# Substitutions in a nanobody against a RelE/ParE family toxin

The target is a RelE/ParE family toxin from a type II toxin-antitoxin system in Pseudomonadota, or possibly one domain of that protein.

Target sequence: MPRVDLTHDADDDLEKIFDHLARFDAKNAAAKVREIHRELSVLAQSPMIGRPLSGDIRELLIGKRPHGYTARYRYTRGGIVLILSIRSQRQG

Starting nanobody (VHH): QVQLVESGGGLVQAEGSLRLSCLVSGDIFDIYSLGWYRQAPGKQREFVARINSAGRTYYADSVRGRFTISKDNSKKTLYLQMGSLQPEDTAVYYCRLGIYRSYWGQGTQVTVSS

Folding the sequences together gives this model.
């Protein structure tokens, strides 16, 4: 099964998400970030579940509208699932 | 509030080993990247090792193969296992949580005698 790794940018995205949410509710912020990690871990078993975007880039929807997130990732055969970015689904 | 407390520093002879610990208070240990930095007298603080939220590790070239970063989520503790220590490793070692908005410990002194 492929490993799921985060790029520096994706890791930074998660920290920004936590910091933003924590201004309103620190307990909920931590829970949301843990949820994102759990959803990303699904890609270890099902790396092709995200919808294709361009080339080997795919997009995974995390959580339920309107409070969900979108992870863009790269997967190559026999390789690593590499999380490139994590963005809020809400475009405000 | 977030507090980082380093421990495990001390005086050791060259080729010796030490294990540094960093206890992180607060319910954010598993969310942020965690790292070790060091600052020798008269020098800039420099990167030593980092472990990101997914568990991926990174090392400065000067310590690769000699130092191992790890963490224990249940104990909310970050570790740095330092082996084959040399006098050039003498520094105050700092624990860091985060990359964009970061938190620092107060540091623990490591002194390696020849």
């Amino acid at each position: 099964m492929p490993r799921v790794d985060l790029t520096h940018d994706a890791d930074d995205d998660l920290e920004k998400i936590f910091d933003h949410l924590a201004r309103f509710d620190a307990k909920n912020a931590a829970a949301k970030v843990r949820e994102i990690h759990r959803e990303l871990s699904v890609l270890a078993q099902s790396p092709m579940i995200g919808r294709p975007l361009s080339g080997d880039i795919r997009e995974l929807l995390i959580g339920k509208r309107p409070h969900g997130y979108t992870a863009r990732y790269r997967y190559t055969r026999g390789g690593i699932v590499l999380i490139l970015s994590i963005r809020s689904q809400r475009q405000g | 509030q977030v507090q980082l407390v380093e421990s495990g520093g001390g005086l050791v002879q060259a080729e010796g080993s030490l294990r540094l610990s960093c206890l992180v208070s607060g319910d954010i240990f598993d969310i942020y990247s965690l790292g070790w930095y060091r600052q020798a007298p008269g020098k800039q603080r420099e990167f030593v090792a980092r472990i990101n939220s997914a568990g991926r590790t990174y090392y400065a070239d000067s310590v690769r193969g000699r130092f191992t970063i790890s963490k224990d989520n249940s104990k909310k503790t970050l570790y740095l296992q330092m082996g084959s220590l040399q006098p050039e490793d003498t520094a105050v070692y700092y624990c860091r949580l985060g990359i964009y908005r970061s938190y620092w410990g107060q540091g623990t002194q490591v002194t390696v005698s020849s």

Both chains are numbered sequentially, without an antibody numbering scheme. All structures and changes in binding described here come from prediction, not laboratory measurement.

The site consists of a target strand around Asp5 and Leu6 and helical stretches spanning His8 to Asp19 and Ala30 to Ser41. Initially, the nanobody's CDR1 covers Phe18, Ala30 and Val33 and forms salt bridges with Arg34. CDR2 meets the strand and Asp11, while CDR3 lies against His8, Glu15 and Lys16.

## Trial 1: R56D

R56D in CDR2 is expected to hurt. Binder Arg56 forms a salt bridge with target Asp5, despite lying near target Arg3. Aspartate would put two negative charges together, a plausible cause, but the variant cannot be docked with confidence. Arg56 stays.

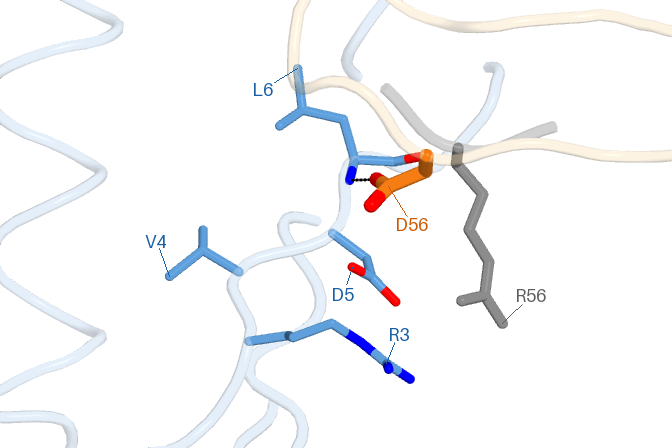
R56D near target Arg3, Val4, Asp5 and Leu6, with the old side chain gray, the new one orange and target residues blue. Throughout, dashed lines are the polar contacts of just the one model drawn; a bond that most other predictions lack is treated as absent in the text.

## Trial 2: I31T

I31T in CDR1 ranks worse than the starting design. Binder Ile31 rests on target Phe18, Ala30 and Val33, and the smaller, more polar threonine probably suits this hydrophobic patch poorly. The variant's placement is too uncertain to confirm that. Isoleucine is retained.

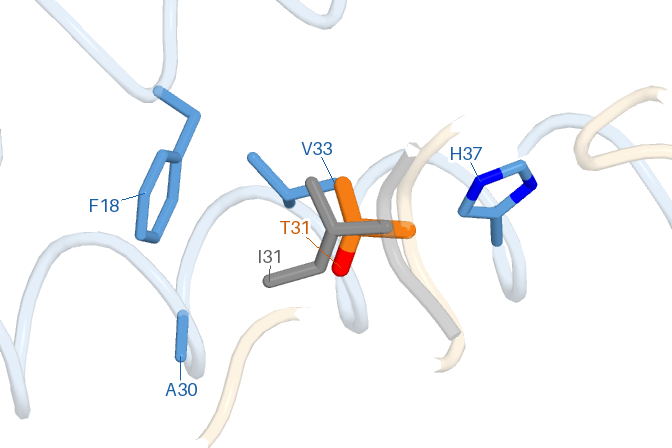
I31T laid onto the earlier design's pose, with target Phe18, Ala30, Val33 and His37.

## Trial 3: G98L

With G98L in CDR3, the modelled interaction gets weaker. Binder Gly98 only grazes target Glu15, and no reliable complex emerges with leucine. The loop may need glycine's small size or backbone freedom, so the starting design stands.

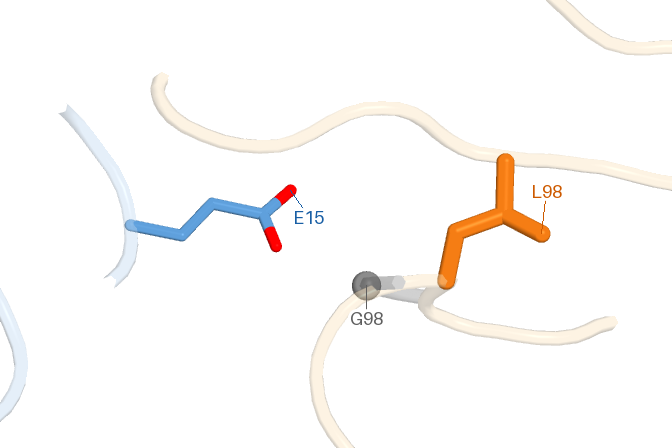
G98L overlaid on the earlier design's pose, beside target Glu15.

## Trial 4: A54L

A54L in CDR2 ranks far better. Binder Ala54 scarcely reaches target Val4 and Leu6, whereas leucine packs against both, along with Asp5 and His37. It appears to fill a partly hydrophobic space between strand and helix.

Elsewhere, binder Ile31 gains contact with target Arg34. Binder Asn52 and Ile99 now lean on target Asp11, which loses its hydrogen bonds from Ser33 and Ser53. This becomes the best design so far.

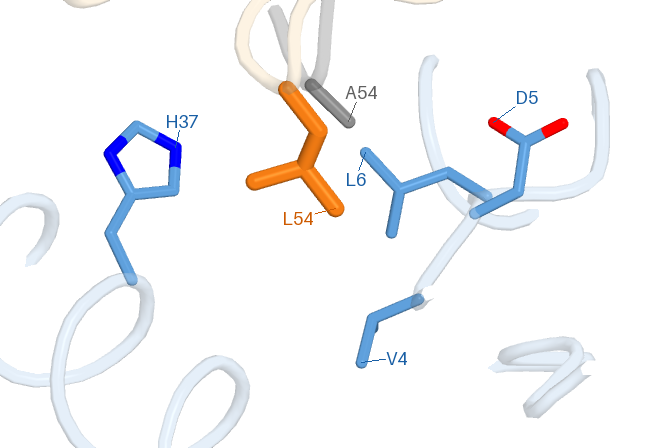
A54L with target Val4, Asp5, Leu6 and His37.

## Trial 5: Y100R

Y100R in CDR3 is computed to be favorable. Like tyrosine, arginine lies against target Lys16 and makes a backbone hydrogen bond to Glu15, but it adds a salt bridge with Asp12. That pairing seems to outweigh both the nearby positive charge of Lys16 and the loss of binder Ser33's backbone bond to Glu15. Arg100 is carried forward with Leu54.

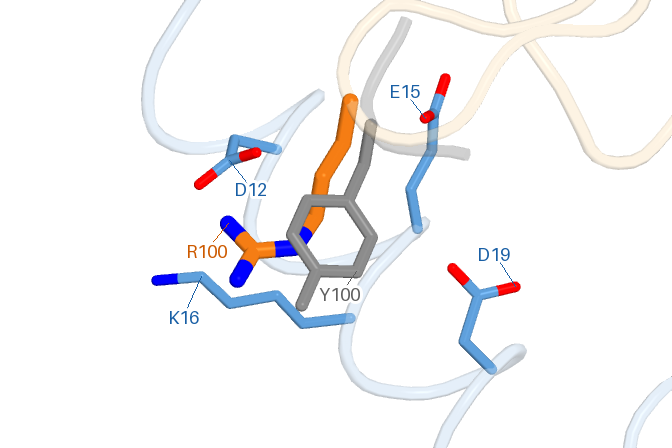
Y100R with target Asp12, Glu15, Lys16 and Asp19.

## Trial 6: Y58F

Y58F in CDR2 ranks about level with the best design so far. Binder Tyr58 hydrogen-bonds to the backbone of target Leu6, while phenylalanine, lacking the hydroxyl, makes no lasting contact. The bond may matter little, or be offset as binder Ser33 regains its backbone bond to Glu15. Tyr58 stays.

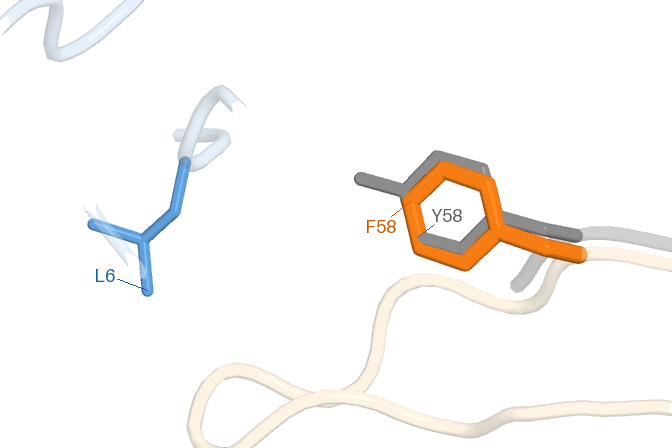
Y58F beside target Leu6.

## Trial 7: R100F

The modelled interaction gets weaker with R100F. Phenylalanine touches target Asp12 and Lys16 but makes neither the salt bridge nor the backbone bond to Glu15. Binder Ile99 also loses its packing on His8 and Asp11, although binder Ser33 and Arg50 gain hydrogen bonds. Both aromatic residues tried here trail arginine, suggesting that charge pairing matters more than a ring. Arg100 remains.

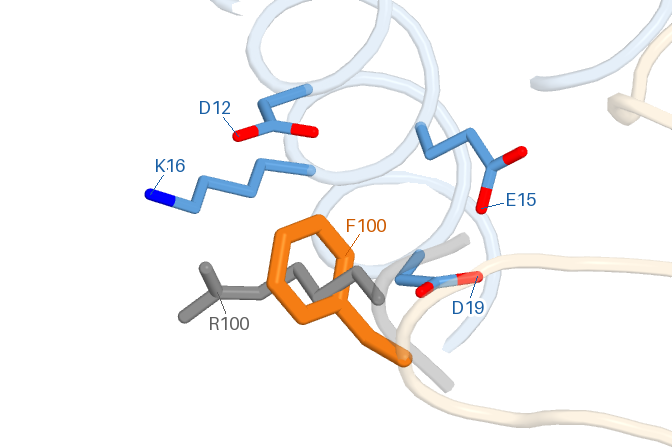
R100F with target Asp12, Glu15, Lys16 and Asp19.

## Trial 8: N52R

N52R in CDR2 is computed to be roughly neutral. Binder Asn52 touches only target Asp11, while arginine forms a salt bridge with it and also reaches Leu6 and His8. However, binder Arg50 loses its own salt bridge to Asp11, so one pairing may simply replace another. The substitution is not adopted.

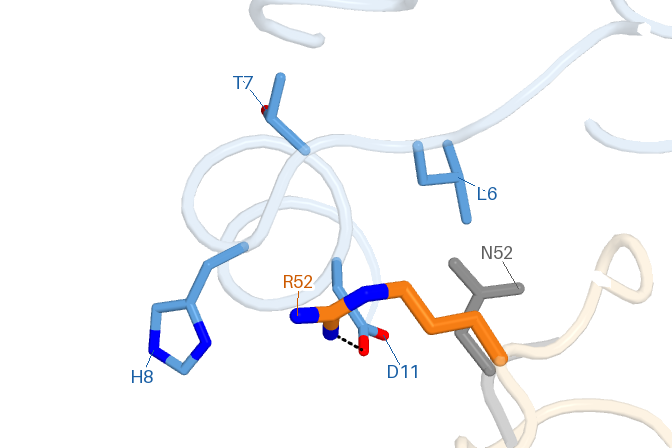
N52R with target Leu6, Thr7, His8 and Asp11.

## Trial 9: D30K

D30K in CDR1 is expected to hurt. Binder Asp30 pairs with target Arg34, whereas lysine finds no steady partner. Binder Asp27 and Ile31 lose their contacts with Arg34 too, suggesting that the reversed charge unsettles this whole stretch of loop. Asp30 is kept.

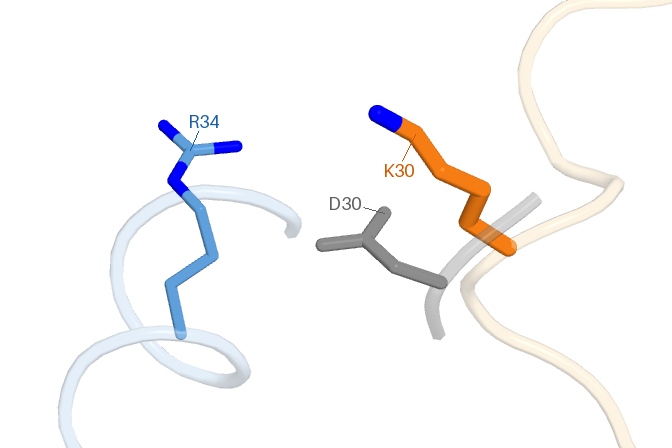
D30K beside target Arg34.

## Trial 10: N52M

N52M leaves the modelled interaction about unchanged. Methionine keeps asparagine's contact with target Asp11 and adds packing on His8. Among other shifts, binder Ser33 gains a hydrogen bond to Asp11, while Arg50 loses its salt bridge and Tyr58 its bond to target Leu6. These changes may cancel, and Asn52 stays.

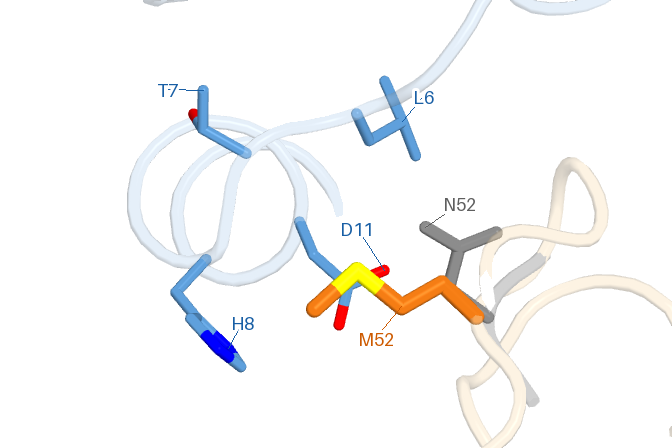
N52M with target Leu6, Thr7, His8 and Asp11.

## Trial 11: N52F

N52F ranks about the same as the best design so far. The ring extends the contact from target Asp11 to Leu6 and His8, and binder Leu54 reaches target Leu40. Binder Arg56 takes over Tyr58's bond to the Leu6 backbone, while Arg50's salt bridge disappears. Broader packing alone seems insufficient, and the substitution is set aside.

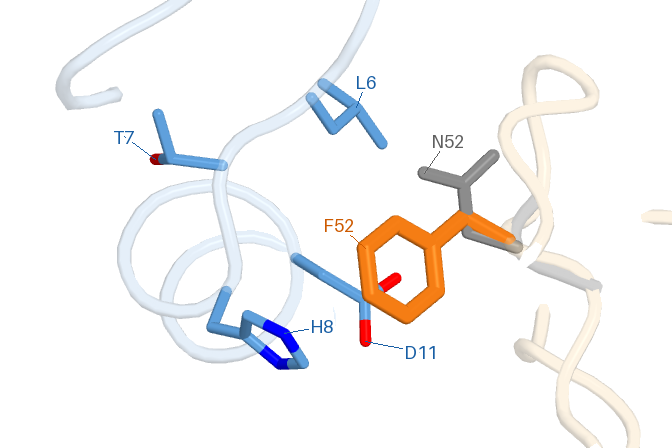
N52F with target Leu6, Thr7, His8 and Asp11.

## Trial 12: S33H

S33H in CDR1 is computed to be strongly unfavorable. Binder Ser33 only brushes target Asp11 and Glu15. Histidine brushes these and His8, and binder Arg50 loses its salt bridge to Asp11. Crowding by the larger ring is possible, but the contacts do not explain so large a drop. Serine is retained.

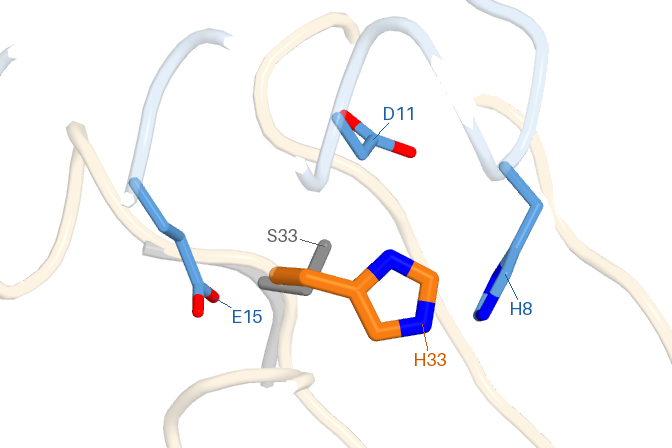
S33H with target His8, Asp11 and Glu15.

## Trial 13: I99N

I99N in CDR3 is expected neither to help nor to hurt appreciably. Binder Ile99 packs on target His8, Asp11, Asp12 and Glu15. Asparagine keeps only the Glu15 packing and backbone bond, but it hydrogen-bonds to Asp11, as does binder Ser33. This polar surface seems to accept hydrogen bonds in exchange for packing. Ile99 stays.

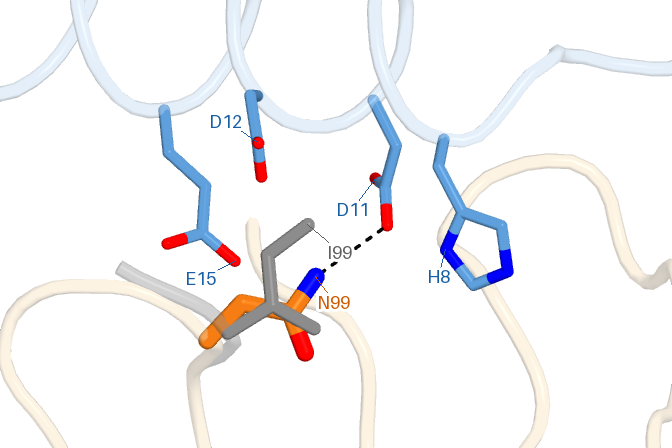
I99N with target His8, Asp11, Asp12 and Glu15.

## Trial 14: G98P

With G98P, the modelled interaction gets much weaker. Proline lacks even glycine's slight contact with target Glu15, and neighboring binder Ile99 loses its backbone bond to Glu15 and its packing on Asp11. Together with the leucine result, this suggests that CDR3 needs a small, flexible residue here to present its backbone to the target. Gly98 remains.

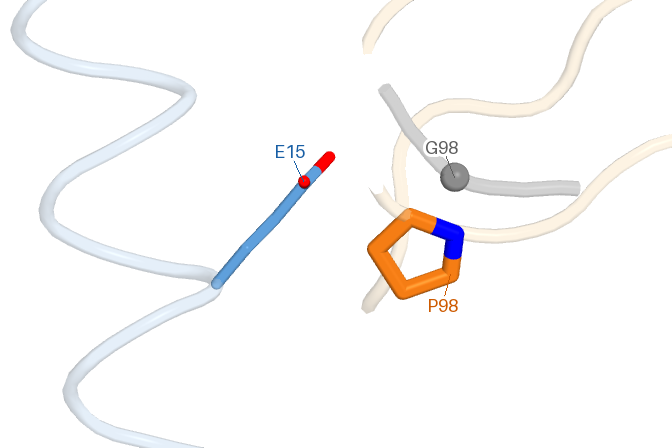
G98P beside target Glu15.

## Trial 15: R56H

R56H is computed to make little difference. Histidine replaces the salt bridge to target Asp5 with a hydrogen bond and packs on both Asp5 and Arg3, without the like-charge pairing. Since aspartate ranks worse, the position seems to need a compatible partner for Asp5, though not necessarily a positive one. Arg56 is kept.

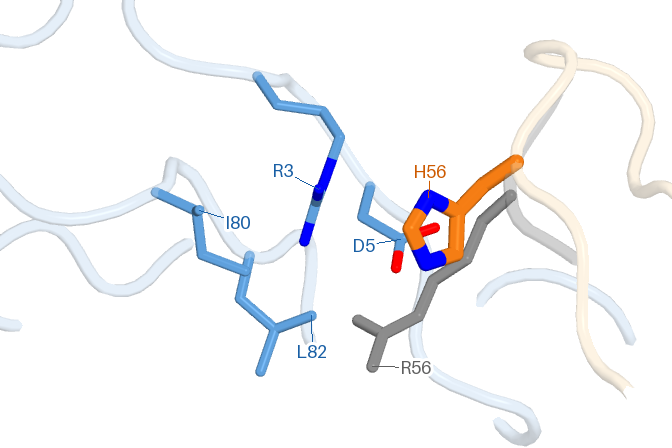
R56H with target Arg3, Asp5, Ile80 and Leu82.

## Trial 16: N52Y

N52Y ranks better than the best design so far. Where asparagine touches only target Asp11, tyrosine also packs on His8 and hydrogen-bonds to it. Binder Ser53 gains side-chain and backbone bonds to Asp11, and Leu54 reaches target Leu40, while Arg50's salt bridge and Tyr58's bond to Leu6 are lost.

Arginine, methionine and phenylalanine all reach His8 without bonding to it, and none improves the ranking. The hydroxyl therefore probably makes the difference, perhaps helped by Ser53's new bonds. Tyr52 is carried forward.

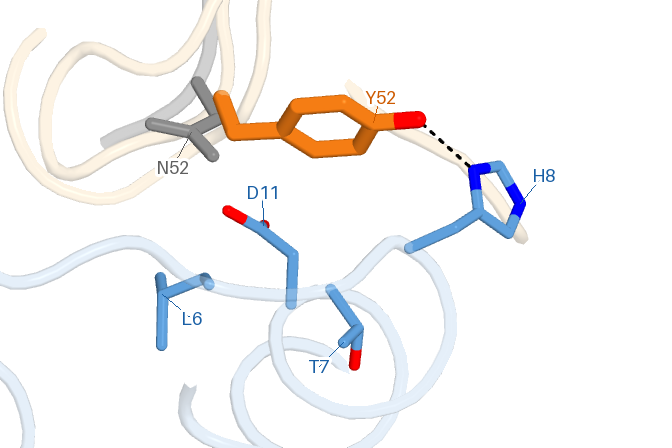
N52Y with target Leu6, Thr7, His8 and Asp11.

## Trial 17: R101K

The modelled interaction holds about steady with R101K in CDR3. Both residues bond to target Glu15 through their backbone, which likely explains why exchanging one positive side chain for another matters little. Arg101 stays.

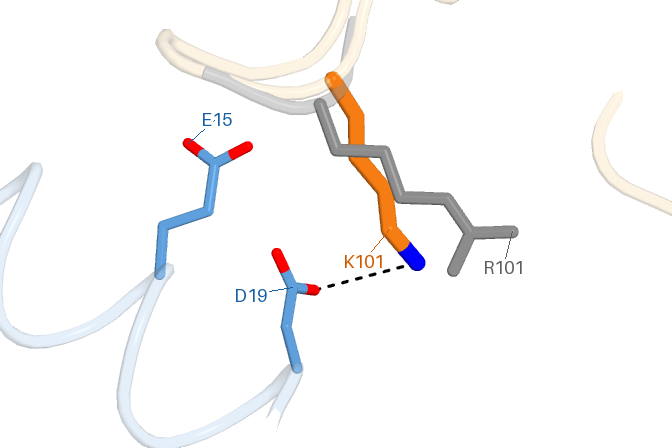
R101K with target Glu15 and Asp19.

## The resulting design

The best design overall combines A54L, Y100R and N52Y. It ranks far better than the start, and its interface is predicted with confidence.

Final sequence: QVQLVESGGGLVQAEGSLRLSCLVSGDIFDIYSLGWYRQAPGKQREFVARIYSLGRTYYADSVRGRFTISKDNSKKTLYLQMGSLQPEDTAVYYCRLGIRRSYWGQGTQVTVSS

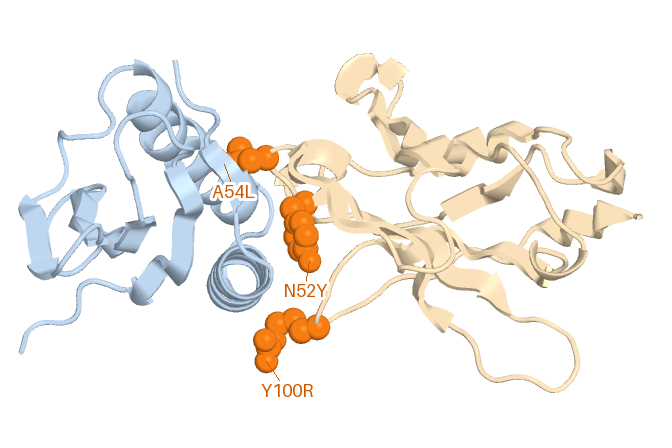
The final complex, with the target pale blue, the binder pale orange and side chains that differ from the start as orange spheres.

## What this target wants from a binder

In CDR1, the predictions favor hydrophobic cover for target Phe18, Ala30 and Val33, centered on Ile31. Binder Ile28 and Tyr32 also rest on Phe18, though neither is varied here. Target Arg34 calls for acidic partners, supplied by Asp27 and Asp30.

In CDR2, they favor leucine at 54 against target Leu6, His37 and Leu40, the source of the largest computed gain. Position 52 does best with tyrosine, which both packs on target His8 and bonds to it, while binder Ser53 bonds to Asp11 and His37. Position 56 accepts arginine or histidine opposite target Asp5.

In CDR3, they favor arginine at 100 for target Asp12, and a loop whose backbone at 99 to 101 can bond to Glu15. Asparagine at 99 and lysine at 101 are tolerated, as is phenylalanine at 58 in CDR2.

The predictions argue against a negative charge at binder position 56, a positive one at 30, a small polar residue at 31 and an aromatic in place of Arg100. They also favor keeping Ser33 and Gly98 small: both make little direct contact, yet replacing them produces the largest computed losses.